A minibinder against a Corynebacterium DUF306 protein

We begin with a 66-residue helical minibinder that lies against strands and a short loop of its target, a DUF306 domain-containing protein from Corynebacterium. All structures here are computer models, and all binding effects are predicted from them rather than measured.

Here is the target: MKRFLPIVVGALTLVACSQPAQVQNVQWQVTNLYTSPEYPSAVPDEVAGLATITFGARSLTGSTGCARFQGVAEYDVEDPSEASTISVKEIVFDPIDEQTCVGKRLYVHNSMVDMLQDATFDIKNEPNGTTKVLSKQVDAVERPGMRLATT

And here is the starting binder: GFTREEEALFEILRKYGLLNPDDEDEYEEVLAPILARALARETGEPPRRYSRRFFRRFFRRLRRLQ

I will always label target residues as such; the others belong to the binder. On helix 2, E26 hydrogen-bonds to the backbone of target A57, R58 and S59, and to the side chain of that serine. Further along, V30, I34 and R37 rest on the strands, and R41 forms a salt bridge with target E90. Y16, on helix 1, hydrogen-bonds to the same glutamate, while L18 and D22, in the loop between these helices, meet target R58.

We start with K15->N + Y16->H + G17->E + E26->N. K15 and G17 only graze the target, while Y16 and E26 make the hydrogen bonds just described. In this variant, predicted recognition of the target is far poorer, and no reliable pose emerges. Lost hydrogen bonds are a plausible cause, though the four mutations cannot be separated.

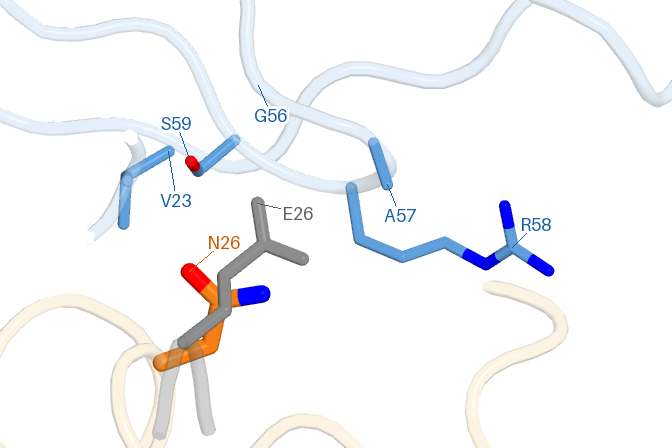
E26->N beside target G56, A57, R58 and S59, with the old side chain gray, the new one orange and target residues blue. Throughout, dashed lines are the polar contacts of just the one model drawn; some don't hold up in repeat predictions, and the text doesn't count them.

Next comes Y16->H + E26->F + A38->N, changing the same two hydrogen-bonding residues and a helix 2 alanine that brushes target E90. Once these are introduced, the design is predicted to bind much more weakly. Its placement is uncertain. Phenylalanine cannot accept hydrogen bonds as glutamate does, which may contribute.

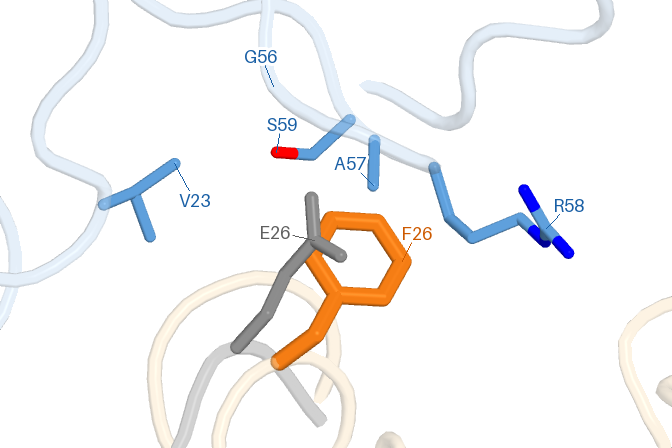
E26->F beside target G56, A57, R58 and S59.

Now take A38->I alone, enlarging that alanine at the edge of target E90. This binder is expected to hold the target more loosely, so we keep the starting design. The variant has no dependable pose, and I can only suggest that isoleucine is too bulky in these surroundings.

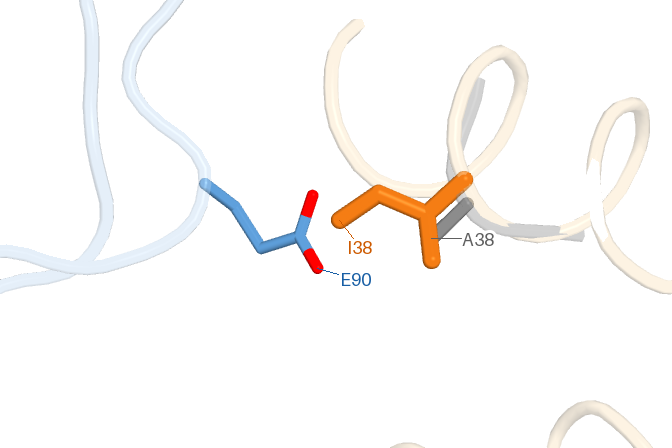
A38->I beside target E90.

Step four is A8->V + P21->L + E29->N + I34->V. Only I34 has steady contacts, with target Q70, G71 and E90. Predicted recognition is better in this variant, and it becomes the running best. V34 sits against target Q70, E90 and V92, and L21, in the loop, now reaches target R58. The smaller valine may fit the strands better, or leucine may usefully cover the arginine's hydrocarbon stem. V8 and N29 make no lasting contact.

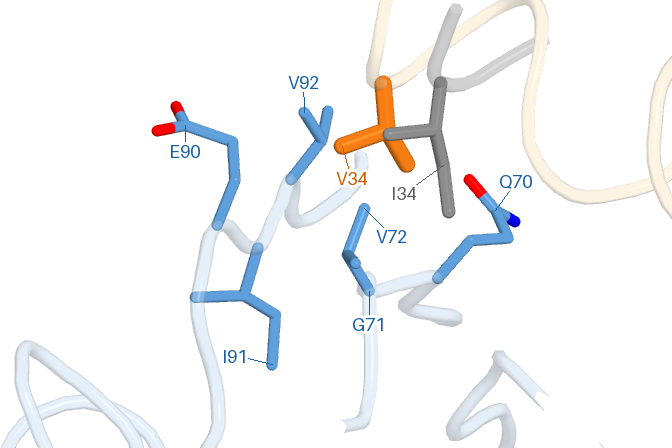
I34->V among target Q70, G71, V72, E90 and V92.

From there we try E26->Q + L31->A + R37->F, all on helix 2. E26 holds the target loop, L31 lies on target R58, S59 and V72, and R37 lies on target V92. With these in place, modelled binding becomes far weaker, with no clear pose. Glutamine keeps glutamate's length but loses its charge, and alanine removes most of leucine's packing surface; either could matter.

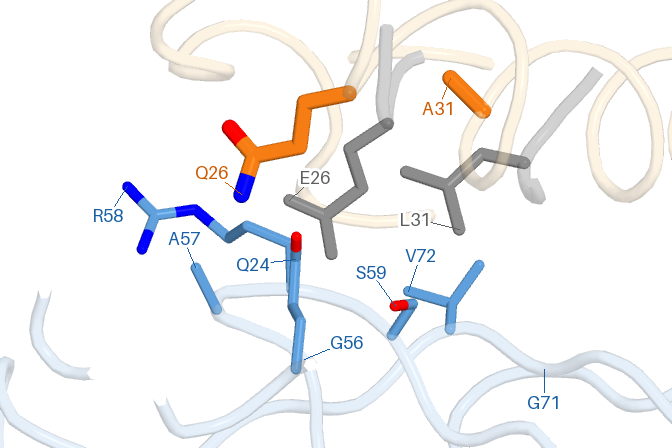
E26->Q + L31->A near target A57, R58, S59 and V72.

Consider Y16->F + L21->M + E26->D + V34->A. Y16 and E26 supply hydrogen bonds, L21 touches target R58, and V34 covers target Q70, E90 and V92. The prediction is a much looser hold, and the binder cannot be placed reliably. These mutations look conservative, but they delete a hydroxyl, shorten a carboxylate's reach and trim a packing side chain, probably too much together.

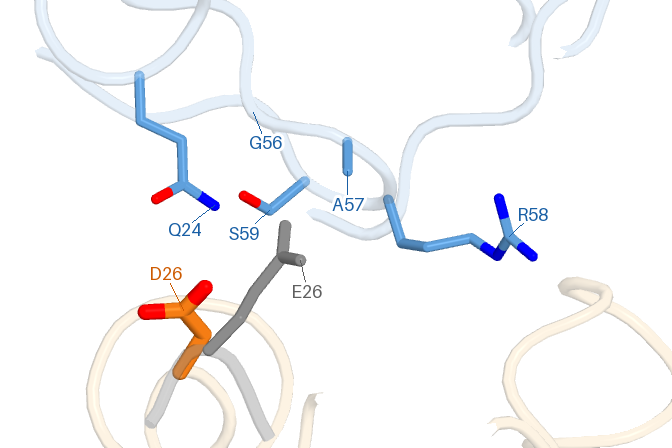
E26->D near target G56, A57, R58 and S59.

Step seven is R37->V, where the arginine leans on target V92. In this variant, computed recognition improves, and we carry the mutation forward. V37 touches the same target valine, so the partner is unchanged. A compact nonpolar side chain probably suits that nonpolar neighbour better than a long, flexible, charged one. Because it comes alone, this mutation earns the credit.

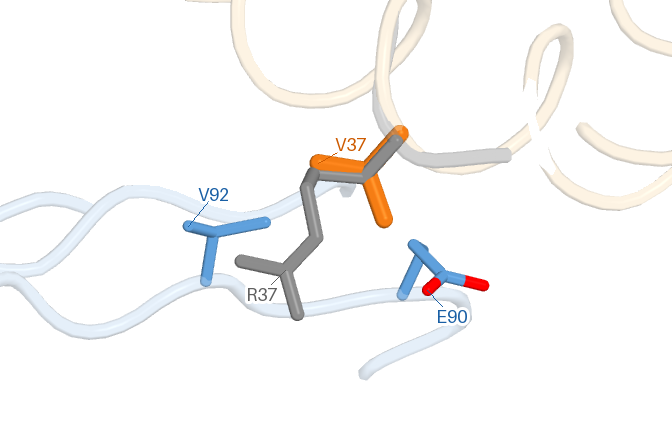
R37->V beside target E90 and V92.

We move to L21->F + E26->H + V37->I, at residues that meet target R58, the target loop and target V92 respectively. Once they are introduced, the design becomes a far weaker predicted binder, lacking a settled pose. Histidine is unlikely to reproduce the carboxylate's hydrogen bonds, although the other mutations may contribute.

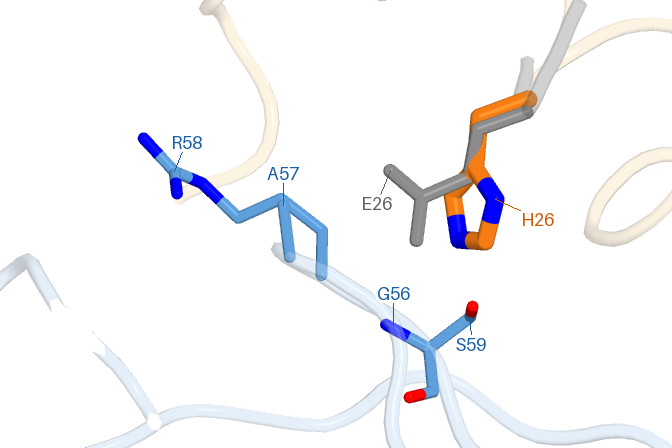
E26->H beside target G56, A57, R58 and S59.

Step nine is N20->E + V30->N + V37->R + F59->W. N20, in the loop, hydrogen-bonds to target R58, V30 skims target S59, T61 and Q70, and V37 rests on target V92. F59, on helix 3, has no steady contact. This binder is predicted to hold on more loosely. E20 forms a salt bridge with target R58, and N30 meets target T61, but the pose shifts: among other changes, L18 loses target V72 and V34 loses target Q70. Undoing the helpful valine at 37 likely explains part of the decline.

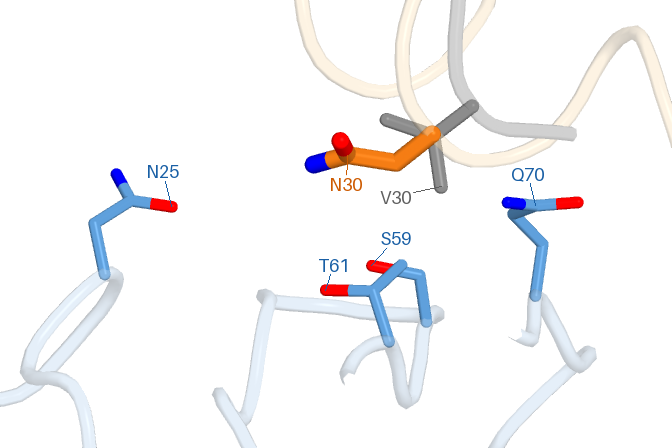
V30->N near target S59, T61 and Q70.

Next is N20->M + E26->D + V37->I. N20 and E26 hydrogen-bond to the target loop, and V37 touches target V92. Modelled recognition is far poorer in this variant, and no convincing pose appears. Aspartate keeps the charge but is one carbon shorter, so reach may matter at 26. Methionine also gives up the polar group at 20.

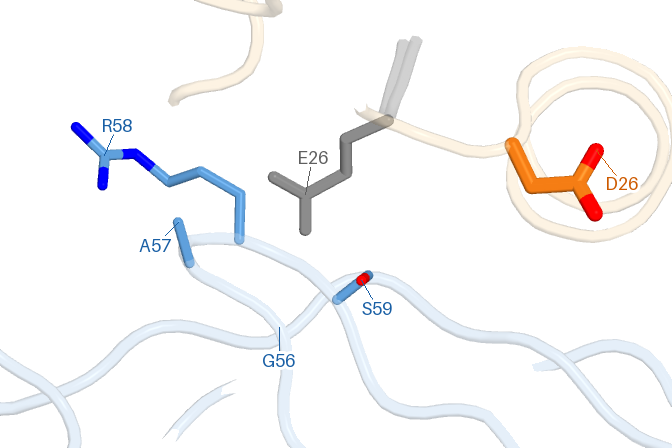
E26->D beside target G56, A57, R58 and S59.

Step eleven brings N20->D + V30->A + A38->V. N20 bonds to target R58, V30 lightly touches the strands, and A38 now has no steady contact. With these introduced, the design becomes a tighter predicted binder and the new running best. D20 makes a salt bridge with target R58, V38 reaches target E90, and A30 still only grazes the surface. Elsewhere, E26 gains target G56, P33 gains target Q70, and V34 gains target V72. Perhaps alanine lets the helix settle closer. Valine may also fit at 38 where the larger isoleucine did not, though its neighbours have changed since then.

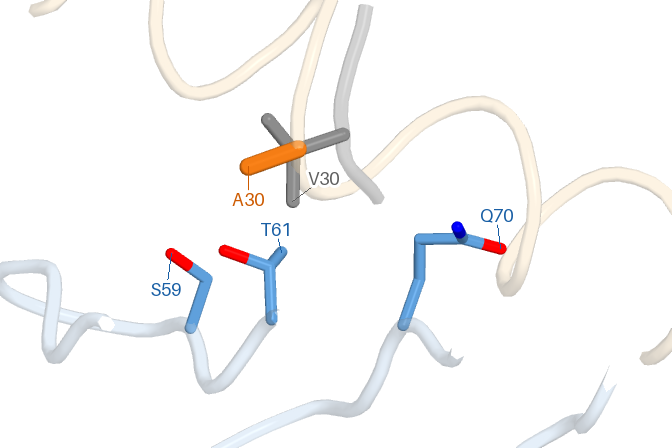
V30->A near target S59, T61 and Q70.

Now E11->R reverses a charge on helix 1, at a residue with no regular target contact. The variant is predicted to bind about like the running best, and we keep E11. The arginine finds no partner either, presumably why little changes.

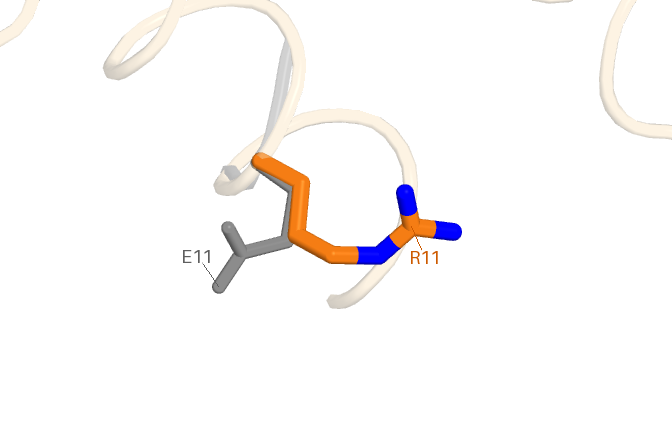
E11->R, with no target residue close enough to draw.

Then comes L18->G + D20->Q + L31->I + V34->A. L18 and D20 engage target R58, L31 lies on target R58, S59 and V72, and V34 spans target Q70 to V72 and E90 to V92. In this variant, predicted recognition is much poorer, with no trustworthy pose. Glycine and alanine remove packing surface and glutamine removes a charge, so several supports may fail together.

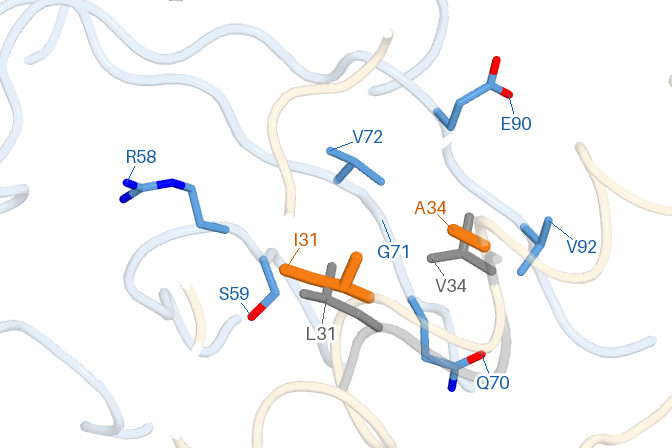
V34->A + L31->I among target R58, S59, Q70, V72, E90 and V92.

Step fourteen is Y16->A + E26->D + L31->Q. Y16 touches target V72, K89 and E90, E26 grips the target loop, and L31 covers target R58, S59 and V72. Once these are made, computed binding becomes far weaker and the pose is unresolved. Besides shortening the acid, they take nonpolar cover away from target V72, which could compound the loss.

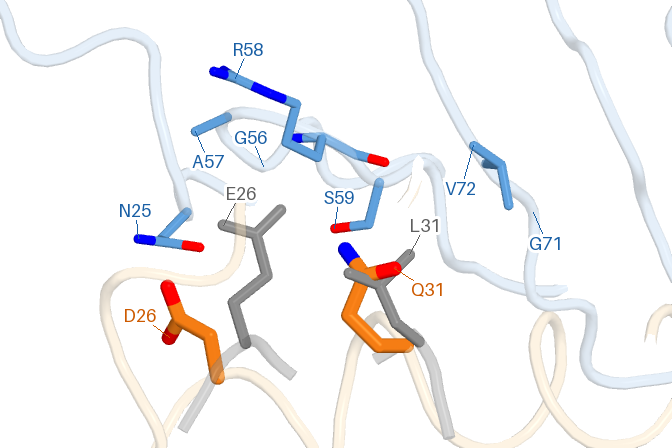
E26->D + L31->Q near target A57, R58, S59 and V72.

We turn to L18->A + E26->P + V37->M, whose present residues contact target R58, the target loop and target V92 respectively. This binder is expected to hold the target far more loosely, and it has no well-defined placement. Proline is a natural suspect, since it lacks the carboxylate and can distort a helix, but it is not tested alone.

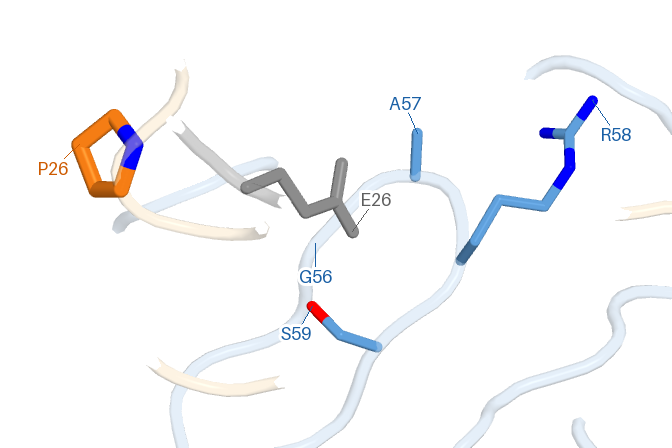
E26->P beside target G56, A57, R58 and S59.

Step sixteen, R48->E, alters a residue in the loop after helix 2 that has no steady target contact. Predicted recognition is intact, about level with the running best, and R48 stays. The glutamate also makes no lasting contact, which suggests that charge here matters little to the interface.

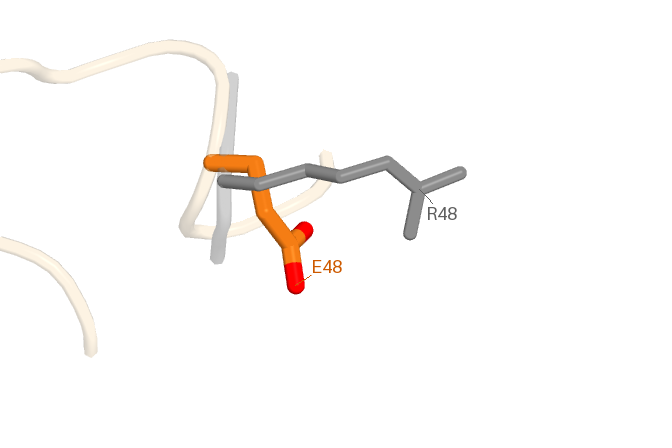
R48->E, with no target residue near enough to show.

Next we have L18->Y + L31->R + V34->N. L18 lies against target R58, while L31 and V34 share target V72 and cover its surroundings. With these introduced, the design becomes a much weaker binder in the prediction, without a reliable pose. Burying a charge and an amide where nonpolar side chains sat is probably costly.

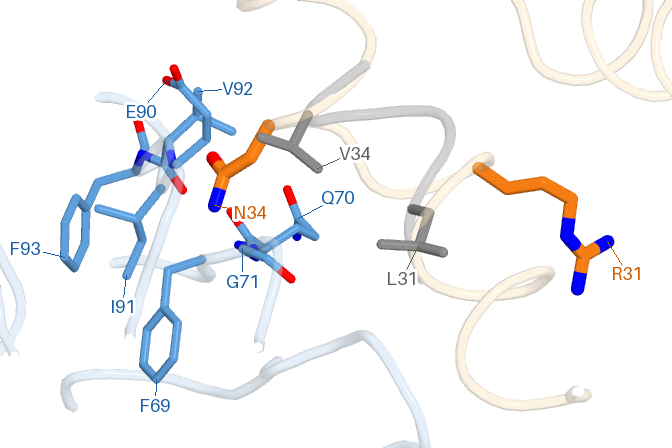
V34->N + L31->R near target Q70, G71, E90, I91 and V92.

Step eighteen is L21->F + Y27->F + R63->K. By now L21 only brushes target R58, and neither Y27 on helix 2 nor R63 on helix 3 has a steady contact. This binder is predicted to hold the target more tightly, and becomes the running best. F21 rests against target R58, and Y16 gains a backbone hydrogen bond with that arginine, while D20 loses its salt bridge and L31 its contact there. An aromatic ring against arginine is a plausible benefit, though F27 and K63, still off the interface, could act indirectly. F21 also appeared in step eight, which points suspicion there toward its companions.

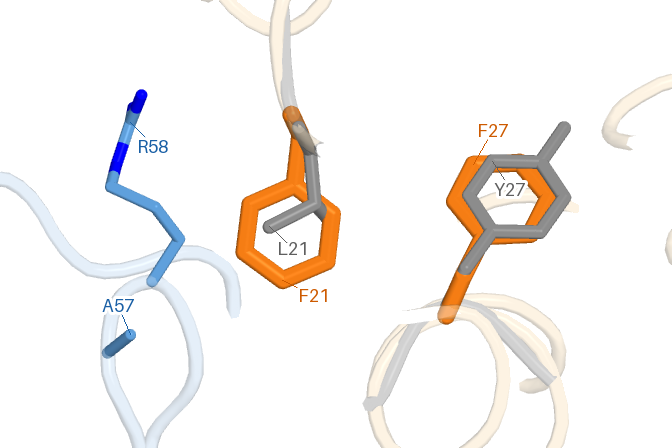
L21->F + Y27->F near target A57 and R58.

Now consider N29->E + L31->Y + V34->I + V37->R. N29 has no steady contact, L31 lies on target S59 and V72, V34 spans the strands, and V37 touches target V92. In this variant, predicted recognition is far poorer and the pose is uncertain. Three mutations restore starting residues, possibly undoing earlier gains, and tyrosine may be too large for position 31.

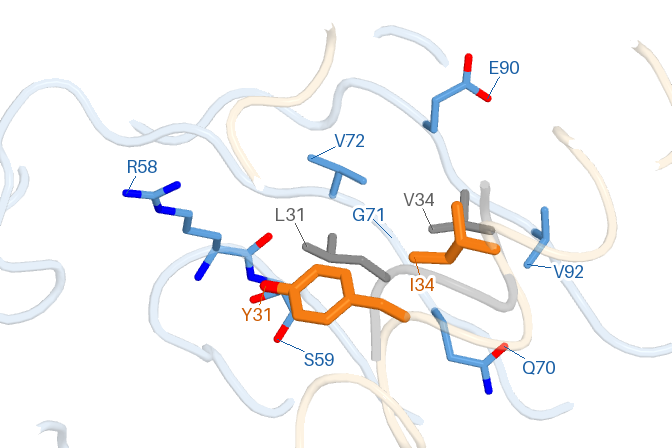
V34->I + L31->Y among target S59, Q70, V72, E90 and V92.

The best design overall is the one from step eighteen, which builds on steps four, seven and eleven. It is predicted to bind far better than the start, with a confidently modelled interface.

Its sequence is: GFTREEEVLFEILRKYGLLDFDDEDEFENALAPVLAVVLARETGEPPRRYSRRFFRRFFRRLKRLQ

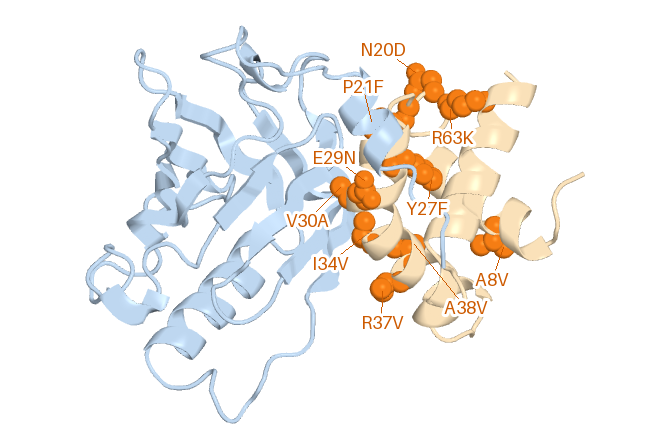
The whole final complex, with the target pale blue, the binder pale orange and side chains that differ from the start as orange spheres.

So what does this target want? The predictions favor glutamate at binder position 26, hydrogen-bonding to target A57, R58 and S59, and leucine at 31, over target S59 and V72. Every replacement of either comes with a large predicted loss, though always alongside other mutations. The same holds for Y16, which joins the unmutated R41 in giving target E90 polar partners.

Along helix 2, the predictions favor compact nonpolar side chains: alanine at 30 and valines at 34, 37 and 38, with only the benefit at 37 shown in isolation. Around target R58, they favor leucine at 18 and phenylalanine at 21, while a salt bridge from position 20 appears dispensable. They argue against shortening or neutralizing E26, putting polar or oversized residues at 31 and 34, or cutting those two back to alanine. Charge reversals away from the interface bring no predicted gain.